# Mutating a minibinder against a Limosilactobacillus monooxygenase

The target was an antibiotic biosynthesis monooxygenase from Limosilactobacillus.

Target sequence: MISQIHYAAGSKAYIDGEISKYADRRLQPVESIDTADKYEIYDLSDKNNVLGDSIDLIIDYAVGNDEFKGVVHYQAFDLSKKRDQSVAKAIRDALDNAYNDPDSGFVNGYLAHRKDHPLTIIMLSIWQSEEALDKWLQSDAYTTLKQFTNQRIRNFTETFKTI

Starting binder: MEGLTNSQKLEKLKEMMEEAVEKYRDDPAMVRKKLQEIAALAAKFDKKVQYDFQSYYRNAMKLLAELEAEAAARQ

Modelled complex:
Amino acid sequence: MISQIHYAAGSKAYIDGEISKYADRRLQPVESIDTADKYEIYDLSDKNNVLGDSIDLIIDYAVGNDEFKGVVHYQAFDLSKKRDQSVAKAIRDALDNAYNDPDSGFVNGYLAHRKDHPLTIIMLSIWQSEEALDKWLQSDAYTTLKQFTNQRIRNFTETFKTI
Amino acid sequence: MEGLTNSQKLEKLKEMMEEAVEKYRDDPAMVRKKLQEIAALAAKFDKKVQYDFQSYYRNAMKLLAELEAEAAARQ
């Protein structure tokens, strides 16, 4: 199981430069579907960070092989007001359900926490298409997670595509 | 704000946005004004904080749009 993931934001030019500079690393660029001109680069090498101003994820659970290709759904759950271990179990169950459904279009996923904000829990899920993700977001498996998003400002999602 | 870590600065910005919405829920124009002031403050911080803030600010703006729609429906 991969133990850490790093990512950083930047221009398309910055992203292309990092790929060239760190050619010995498994770097996966992504582009936001939700926000114009928003790019990130993910380091999936399972090595210590080399990216400037990185966001570092500590991986608590992983499902599937670290393919990380397709549509990426990033969801943050901020537990700084109340630590609730049922969130982690609910995320694991939702990811397991998606993985065990061969028709879901699920690729792989992670339960993680931010290194700099350990009470910020991240669900990363990767899907073959936007249609597959949208179908899952309407499913009973995902609906259970909505109970943890009532603090409207502190819980966000963003969708990216690998490029 | 001197002496705060980037993590603490982000937490403060989130708290400020929550407070603004909570206090002025029935006055969307005031919520908008307060969110703009908070965004102006965030613009003074390191780019990493600004990047992290964007996701929460987008959520706050979505909530503001709902409040504006509710206010329009009451007319």

None of these binders was made or tested; their structures and binding effects are all predictions.

## 1. Glu18Met and Ser55Thr

The takeaway for Glu18Met with Ser55Thr was that predicted binding deteriorated sharply from the baseline, the starting binder. Glu18, on helix 1, had formed a salt bridge with the target's Arg154, while Ser55, on helix 3, rested against its Phe156. Methionine cannot keep that charge pair and threonine adds bulk, but the mutant could not be placed reliably, leaving the cause unresolved.

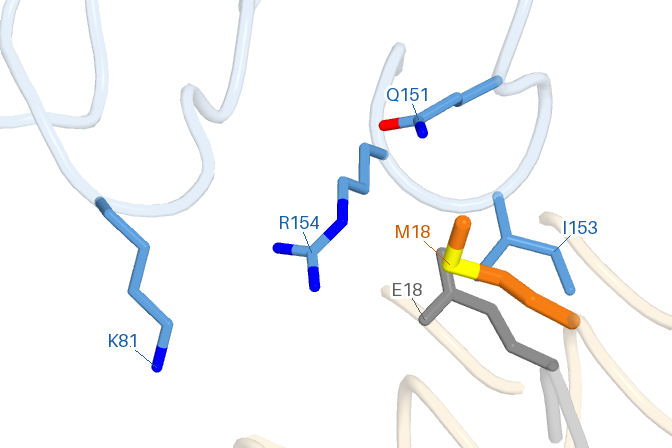
Glu18Met near the target's Lys81, Ile153 and Arg154, with the old side chain gray, the new one orange and target residues blue. In every panel, a dashed line is a polar contact in that particular model; the text goes by what most predictions agree on, which may be fewer bonds.

## 2. Lys14Tyr

The model said Lys14Tyr greatly weakened the interface. Lys14, on helix 1, had paired with the target's Asp78 while lying close to the like-charged Arg154. Tyrosine hydrogen-bonded to target Asp78 and Arg152 and lay against Ile153 and Arg154, but the binder shifted. The ring may have been too large for the original fit.

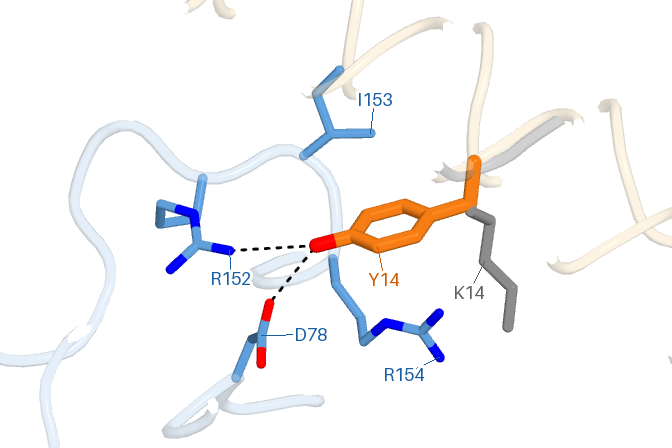
Lys14Tyr with target Asp78, Arg152, Ile153 and Arg154, the old binder overlaid on the new pose.

## 3. Asn59Leu

When Asn59Leu went into helix 3, predicted affinity fell. The asparagine had hydrogen-bonded to the target backbone at Arg152 and Asn155. Leucine is similar in size and touched the target's Ile153 and Phe156, but it has no amide, so the lost backbone bonds were the likely cost.

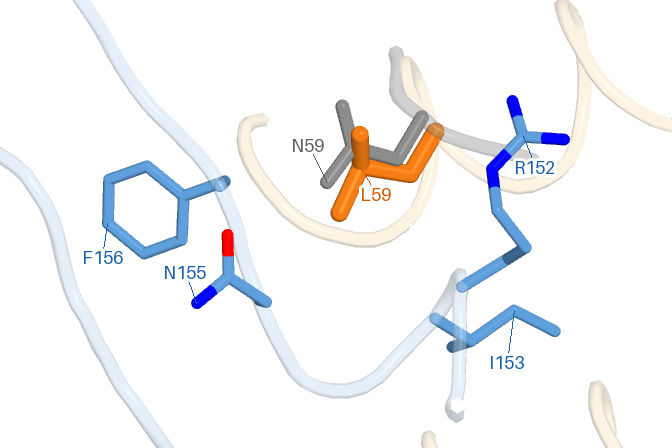
Asn59Leu beside target Arg152, Ile153, Asn155 and Phe156.

## 4. Glu15Lys and Glu18Tyr

With Glu15Lys and Glu18Tyr, the binder was expected to bind less readily. Position 15 had little contact with the target either way. Tyr18 traded the salt bridge to target Arg154 for a hydrogen bond to Asp78, and the binder moved, also separating its Glu11 from that arginine. Stripping acidic partners from Arg154 may have hurt, though neither mutation was tried alone.

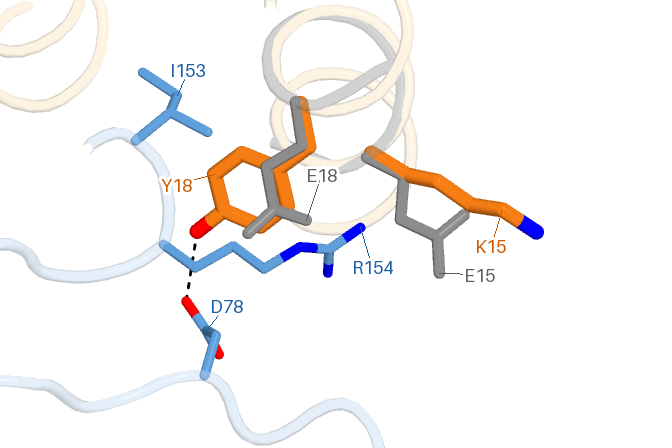
Glu18Tyr and Glu15Lys with target Asp78, Ile153 and Arg154, the old binder overlaid on the new pose.

## 5. Lys14Met and Tyr56Leu

For Lys14Met with Tyr56Leu, the upshot was a steep decline in computed binding. Met14 lay against the target's Ile153 and Arg154 but could not pair with Asp78. On helix 3, Tyr56 had spanned target Ile153, Arg154 and Phe156, whereas leucine reached only Phe156. The binder shifted, plausibly for want of the ring's broad surface.

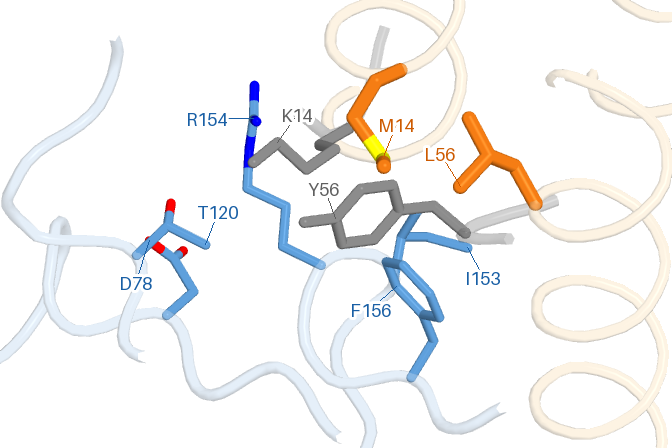
Tyr56Leu and Lys14Met among target Asp78, Ile153, Arg154 and Phe156.

## 6. Lys14Ile and Arg25Pro

According to the model, Lys14Ile with Arg25Pro strengthened the interface. Ile14 gave up the salt bridge to target Asp78 but still leaned on Arg154, now without charge repulsion, and the binder's Tyr56 picked up a hydrogen bond to Asp78. Position 25 lay in a loop with no lasting target contact, although proline could have stiffened it, so the credit cannot be divided. This mutant became the baseline.

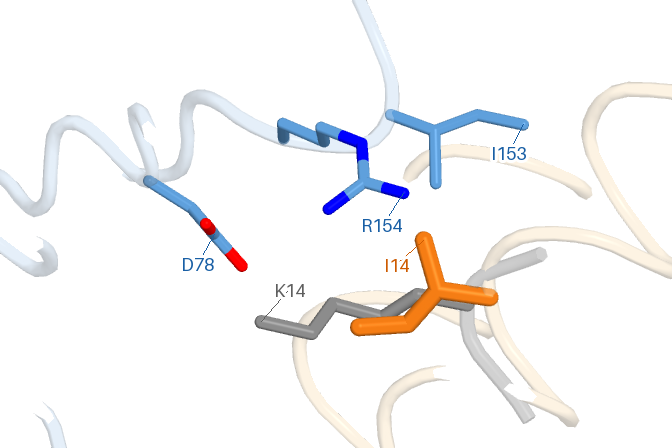
Lys14Ile next to target Asp78, Ile153 and Arg154.

## 7. Tyr51Glu and Ser55Tyr

Putting Tyr51Glu and Ser55Tyr into helix 3 made predicted affinity plunge. Tyr51 had covered the target's Ala9 and Ile55 and hydrogen-bonded to its Glu40; glutamate, a poor match for either hydrophobic or acidic neighbors, made no lasting contact. Tyr55 met target Arg114 instead of Phe156. The binder moved, and its Asp52 lost a salt bridge to Arg114.

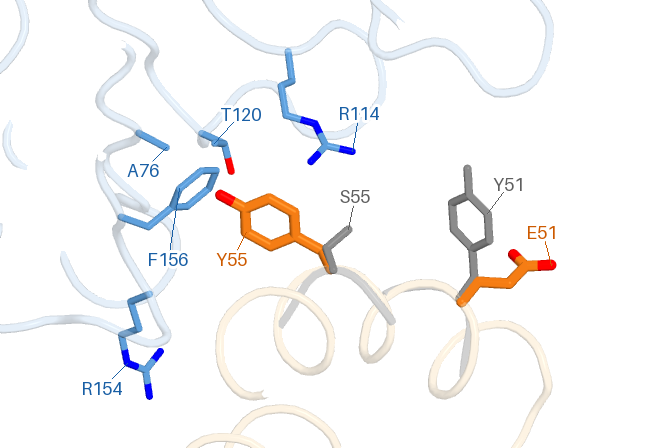
Ser55Tyr and Tyr51Glu with target Arg114, Arg154 and Phe156, the old binder overlaid on the new pose.

## 8. Tyr51Phe and Tyr56Lys

Carrying Tyr51Phe and Tyr56Lys, the binder was predicted to bind far less readily. Without a hydroxyl, Phe51 lost the bond to target Glu40 and only grazed Ala9. Lys56 still lay along target Ile153, Arg154 and Phe156 and bonded to the Arg154 backbone, but it lost Asp78 and put a positive charge beside the arginine. Either change could have been responsible.

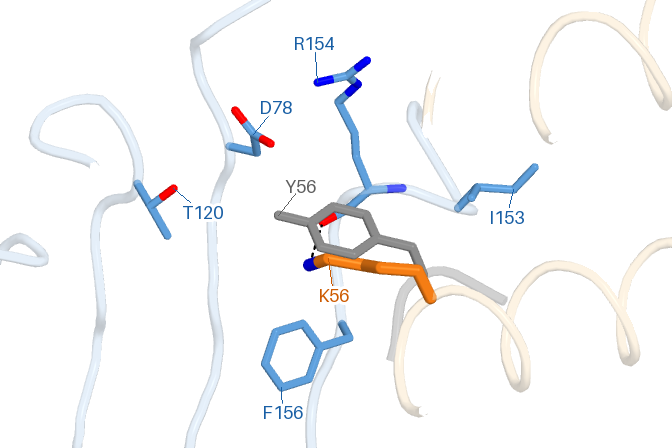
Tyr56Lys among target Asp78, Ile153, Arg154 and Phe156.

## 9. Ser7His and Ile14Glu

The verdict on Ser7His with Ile14Glu was much poorer predicted binding. Ser7, early in helix 1, had just brushed the target's Asp116 and His117, and Ile14 had rested on its Arg154. Glu14 might have been repelled by the target's nearby Asp78, but no dependable complex emerged to check that against.

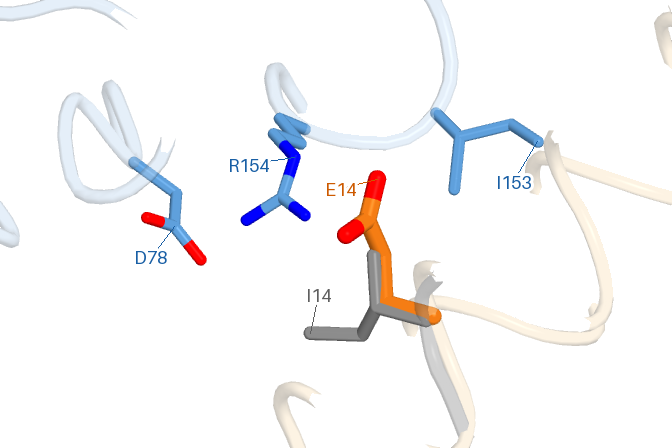
Ile14Glu near target Asp78, Ile153 and Arg154, the mutant overlaid on the earlier design's pose.

## 10. Glu15Tyr

In the model, Glu15Tyr left the interface about as strong as before. Both side chains merely skimmed the target's Arg154, which suggests a peripheral position. The binder did shift, with its Tyr51 swapping the hydrogen bond to target Glu40 for a backbone bond to Lys38, but nothing was gained overall and the baseline stood.

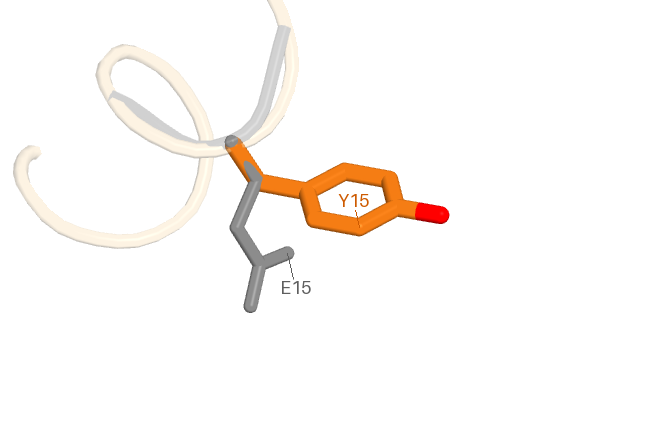
Glu15Tyr, with the old binder overlaid on the new pose and no target residue near enough to draw.

## 11. Asp52Glu and Glu66Leu

Once Asp52Glu and Glu66Leu were in helix 3, computed affinity dropped. Asp52 had paired with the target's Arg114, and Glu66 with its Arg152. The longer Glu52 settled against target Ile55 instead, while Leu66 hardly reached Gln151. The broken salt bridges probably mattered, and position 52 showed that keeping a charge need not keep its partner.

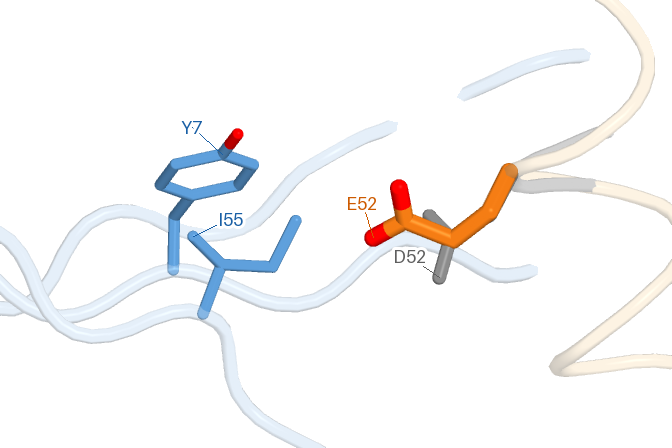
Asp52Glu with target Tyr7 and Ile55, the old binder overlaid on the new pose.

## 12. Ile14Trp

Given Ile14Trp, the binder was expected to bind much less readily. Tryptophan kept the contact with target Arg154 and extended to His117, while the binder's Glu11 lost its salt bridge to the arginine. As with tyrosine here, a large ring touched more of the target yet seemed to disturb the surrounding fit.

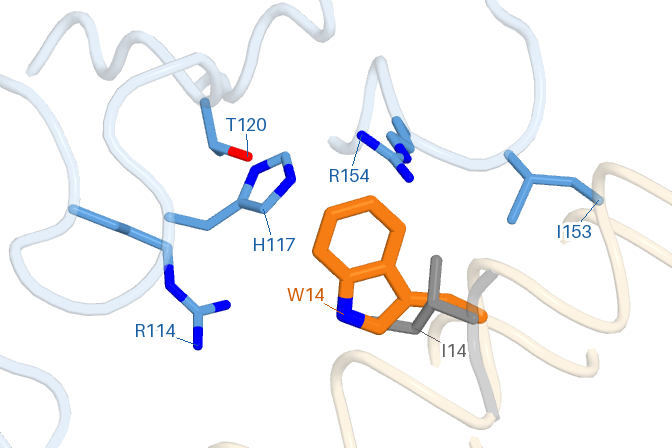
Ile14Trp with target Arg114, His117 and Arg154, the old binder overlaid on the new pose.

## 13. Leu63Asn

The result for Leu63Asn was that predicted binding worsened. Leu63, late in helix 3, had lain across the target's Arg152 and Ile153. Asparagine turned to the backbone of target Gln151, and the binder's Asn59 also lost touch with Ile153. A hydrogen bond apparently could not replace leucine's nonpolar fit.

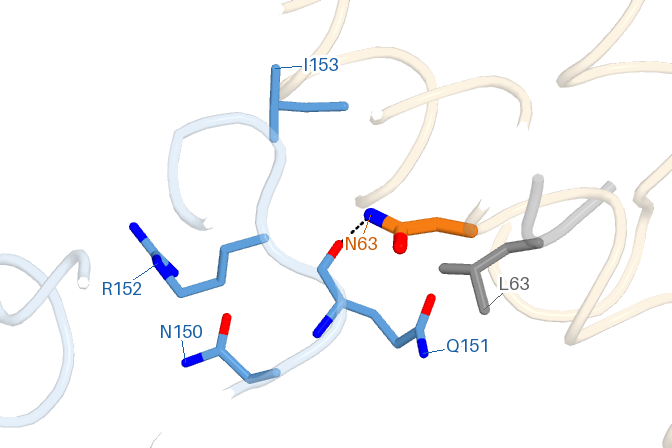
Leu63Asn beside target Gln151, Arg152 and Ile153.

## 14. Glu11Ile and Leu63Ile

The model indicated that Glu11Ile with Leu63Ile weakened the interface. Glu11, on helix 1, had paired with the target's Arg154 despite sitting near the acidic Asp78; isoleucine made no lasting contact in its place. Ile63 kept leucine's partners, target Arg152 and Ile153. That points toward position 11, although the different branching at 63 may also have counted.

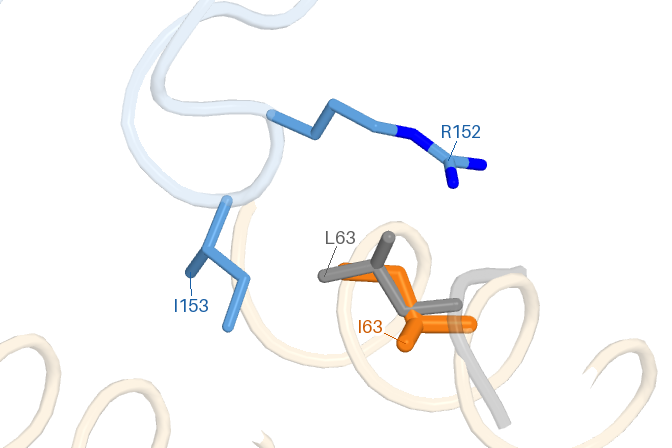
Leu63Ile against target Arg152 and Ile153.

## 15. Glu11Trp

When Glu11Trp was introduced, predicted affinity rose. Tryptophan, like isoleucine, removed both the salt bridge to target Arg154 and the repulsion from Asp78, but it also spread across Asp78, His117 and Arg154. That broad contact probably made the difference, even though the binder's Ile14 lost touch with Arg154 and its Tyr56 with Asp78. This became the baseline, retaining Ile14 and Pro25.

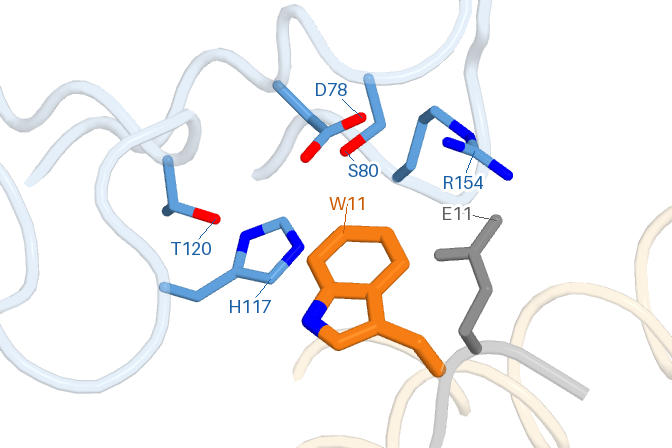
Glu11Trp among target Asp78, His117 and Arg154.

## 16. Arg58Lys and Asn59Leu

With Arg58Lys and Asn59Leu, the binder was predicted to bind far less readily, and its position on the target became uncertain. Arg58, on helix 3, had bonded to the target's Thr35, Glu158 and Thr157 backbone, a network that lysine's single amino group would struggle to reproduce. Leu59 again removed the amide that held the target backbone, so lysine's share of the loss was unclear.

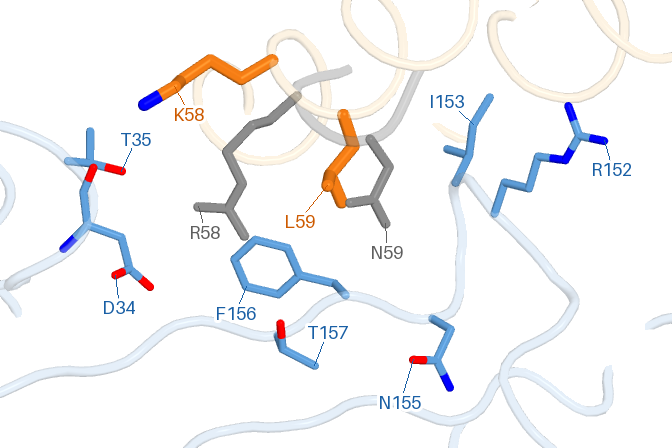
Asn59Leu and Arg58Lys near target Thr35, Arg152, Asn155 and Thr157.

## 17. Glu66Arg

The bottom line for Glu66Arg was a large loss of computed binding. Glutamate had paired with the target's Arg152, whereas arginine only brushed Gln151, presumably repelled by the matching charge. Helix 1 contacts changed too, with the binder's Trp11 leaving target Asp78.

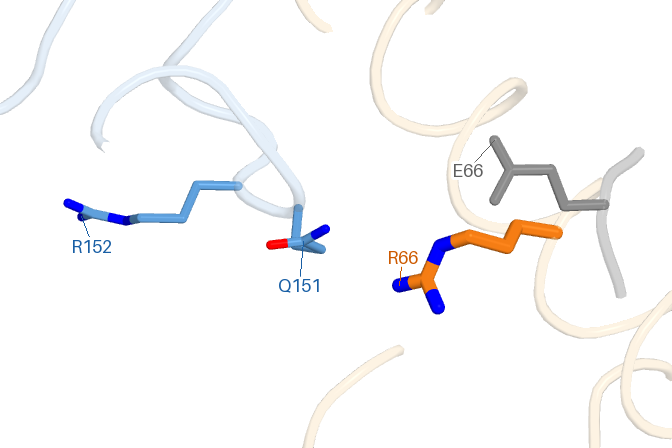
Glu66Arg near target Gln151 and Arg152.

## 18. Ala60Trp

By the model's account, Ala60Trp severely weakened the interface. Ala60, on helix 3, had sat against the target's Ile153. Tryptophan kept that contact and added a hydrogen bond to the Ile153 backbone, but the binder's Tyr51 came away from target Lys38 and Glu40. Extra bulk here may have pried the helix loose further along.

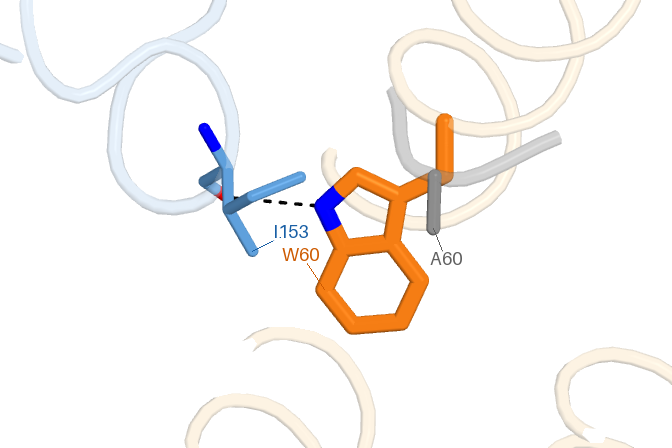
Ala60Trp against target Ile153.

## 19. Glu18Asp

Putting in Glu18Asp lowered predicted affinity steeply. In the baseline, Glu18 paired with the target's Lys81 and Arg154 and touched its Ile153. Aspartate, one carbon shorter, held only Arg154, and the binder's Leu63 also lost Ile153. Reach evidently mattered as well as charge.

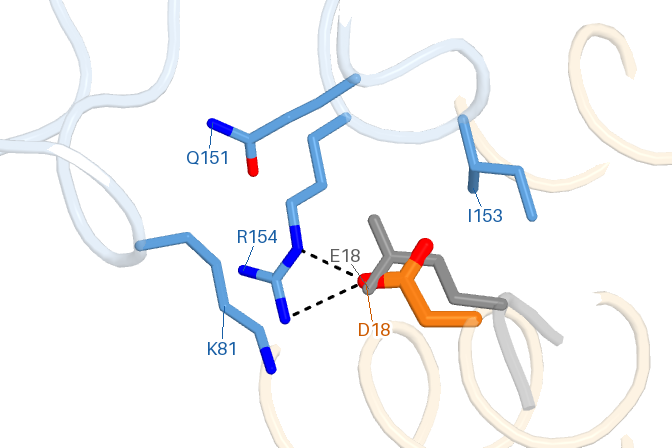
Glu18Asp with target Lys81, Ile153 and Arg154.

## What the target wants from a binder

The best design was mutant 15, which carried Glu11Trp, Lys14Ile and Arg25Pro. It had a confidently modelled interface and was predicted to bind far better than the starting binder.

Final binder: MEGLTNSQKLWKLIEMMEEAVEKYPDDPAMVRKKLQEIAALAAKFDKKVQYDFQSYYRNAMKLLAELEAEAAARQ

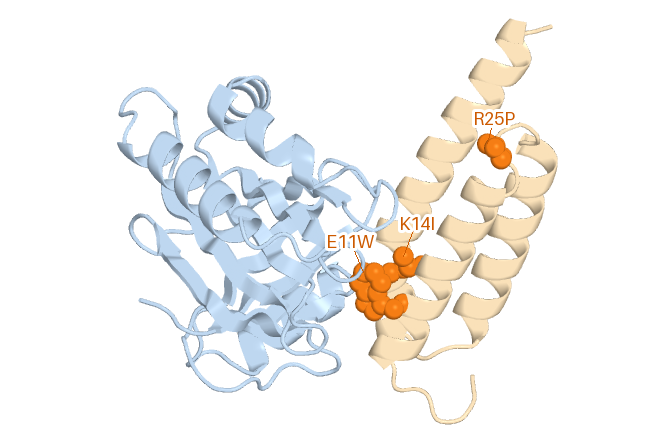
The final complex, with the target pale blue, the binder pale orange and side chains that differ from the start as orange spheres.

The predictions favored a binder that gripped the target's loop from Arg152 to Asn155 with helices 1 and 3. On helix 1, that meant a broad aromatic at 11 to cover target Asp78, His117 and Arg154, and a glutamate at 18 long enough to reach both Lys81 and Arg154. Compact, uncharged isoleucine did best at 14, though it arrived together with Pro25.

On helix 3, they favored Asn59 for bonding to the loop's backbone, small Ala60 and nonpolar Leu63 against target Ile153, and acidic Glu66 opposite Arg152. Tyr51, Asp52, Ser55, Tyr56 and Arg58 extended the binder's interface toward target Glu40, Arg114, Phe156 and Glu158. These also looked worth keeping, although each was changed only in double mutants.

The predictions argued against large rings at binder positions 14 and 60, a positive charge at 66, a shorter acid at 18, and leucine at 59. New contacts often came with poorer predicted binding when they displaced existing ones.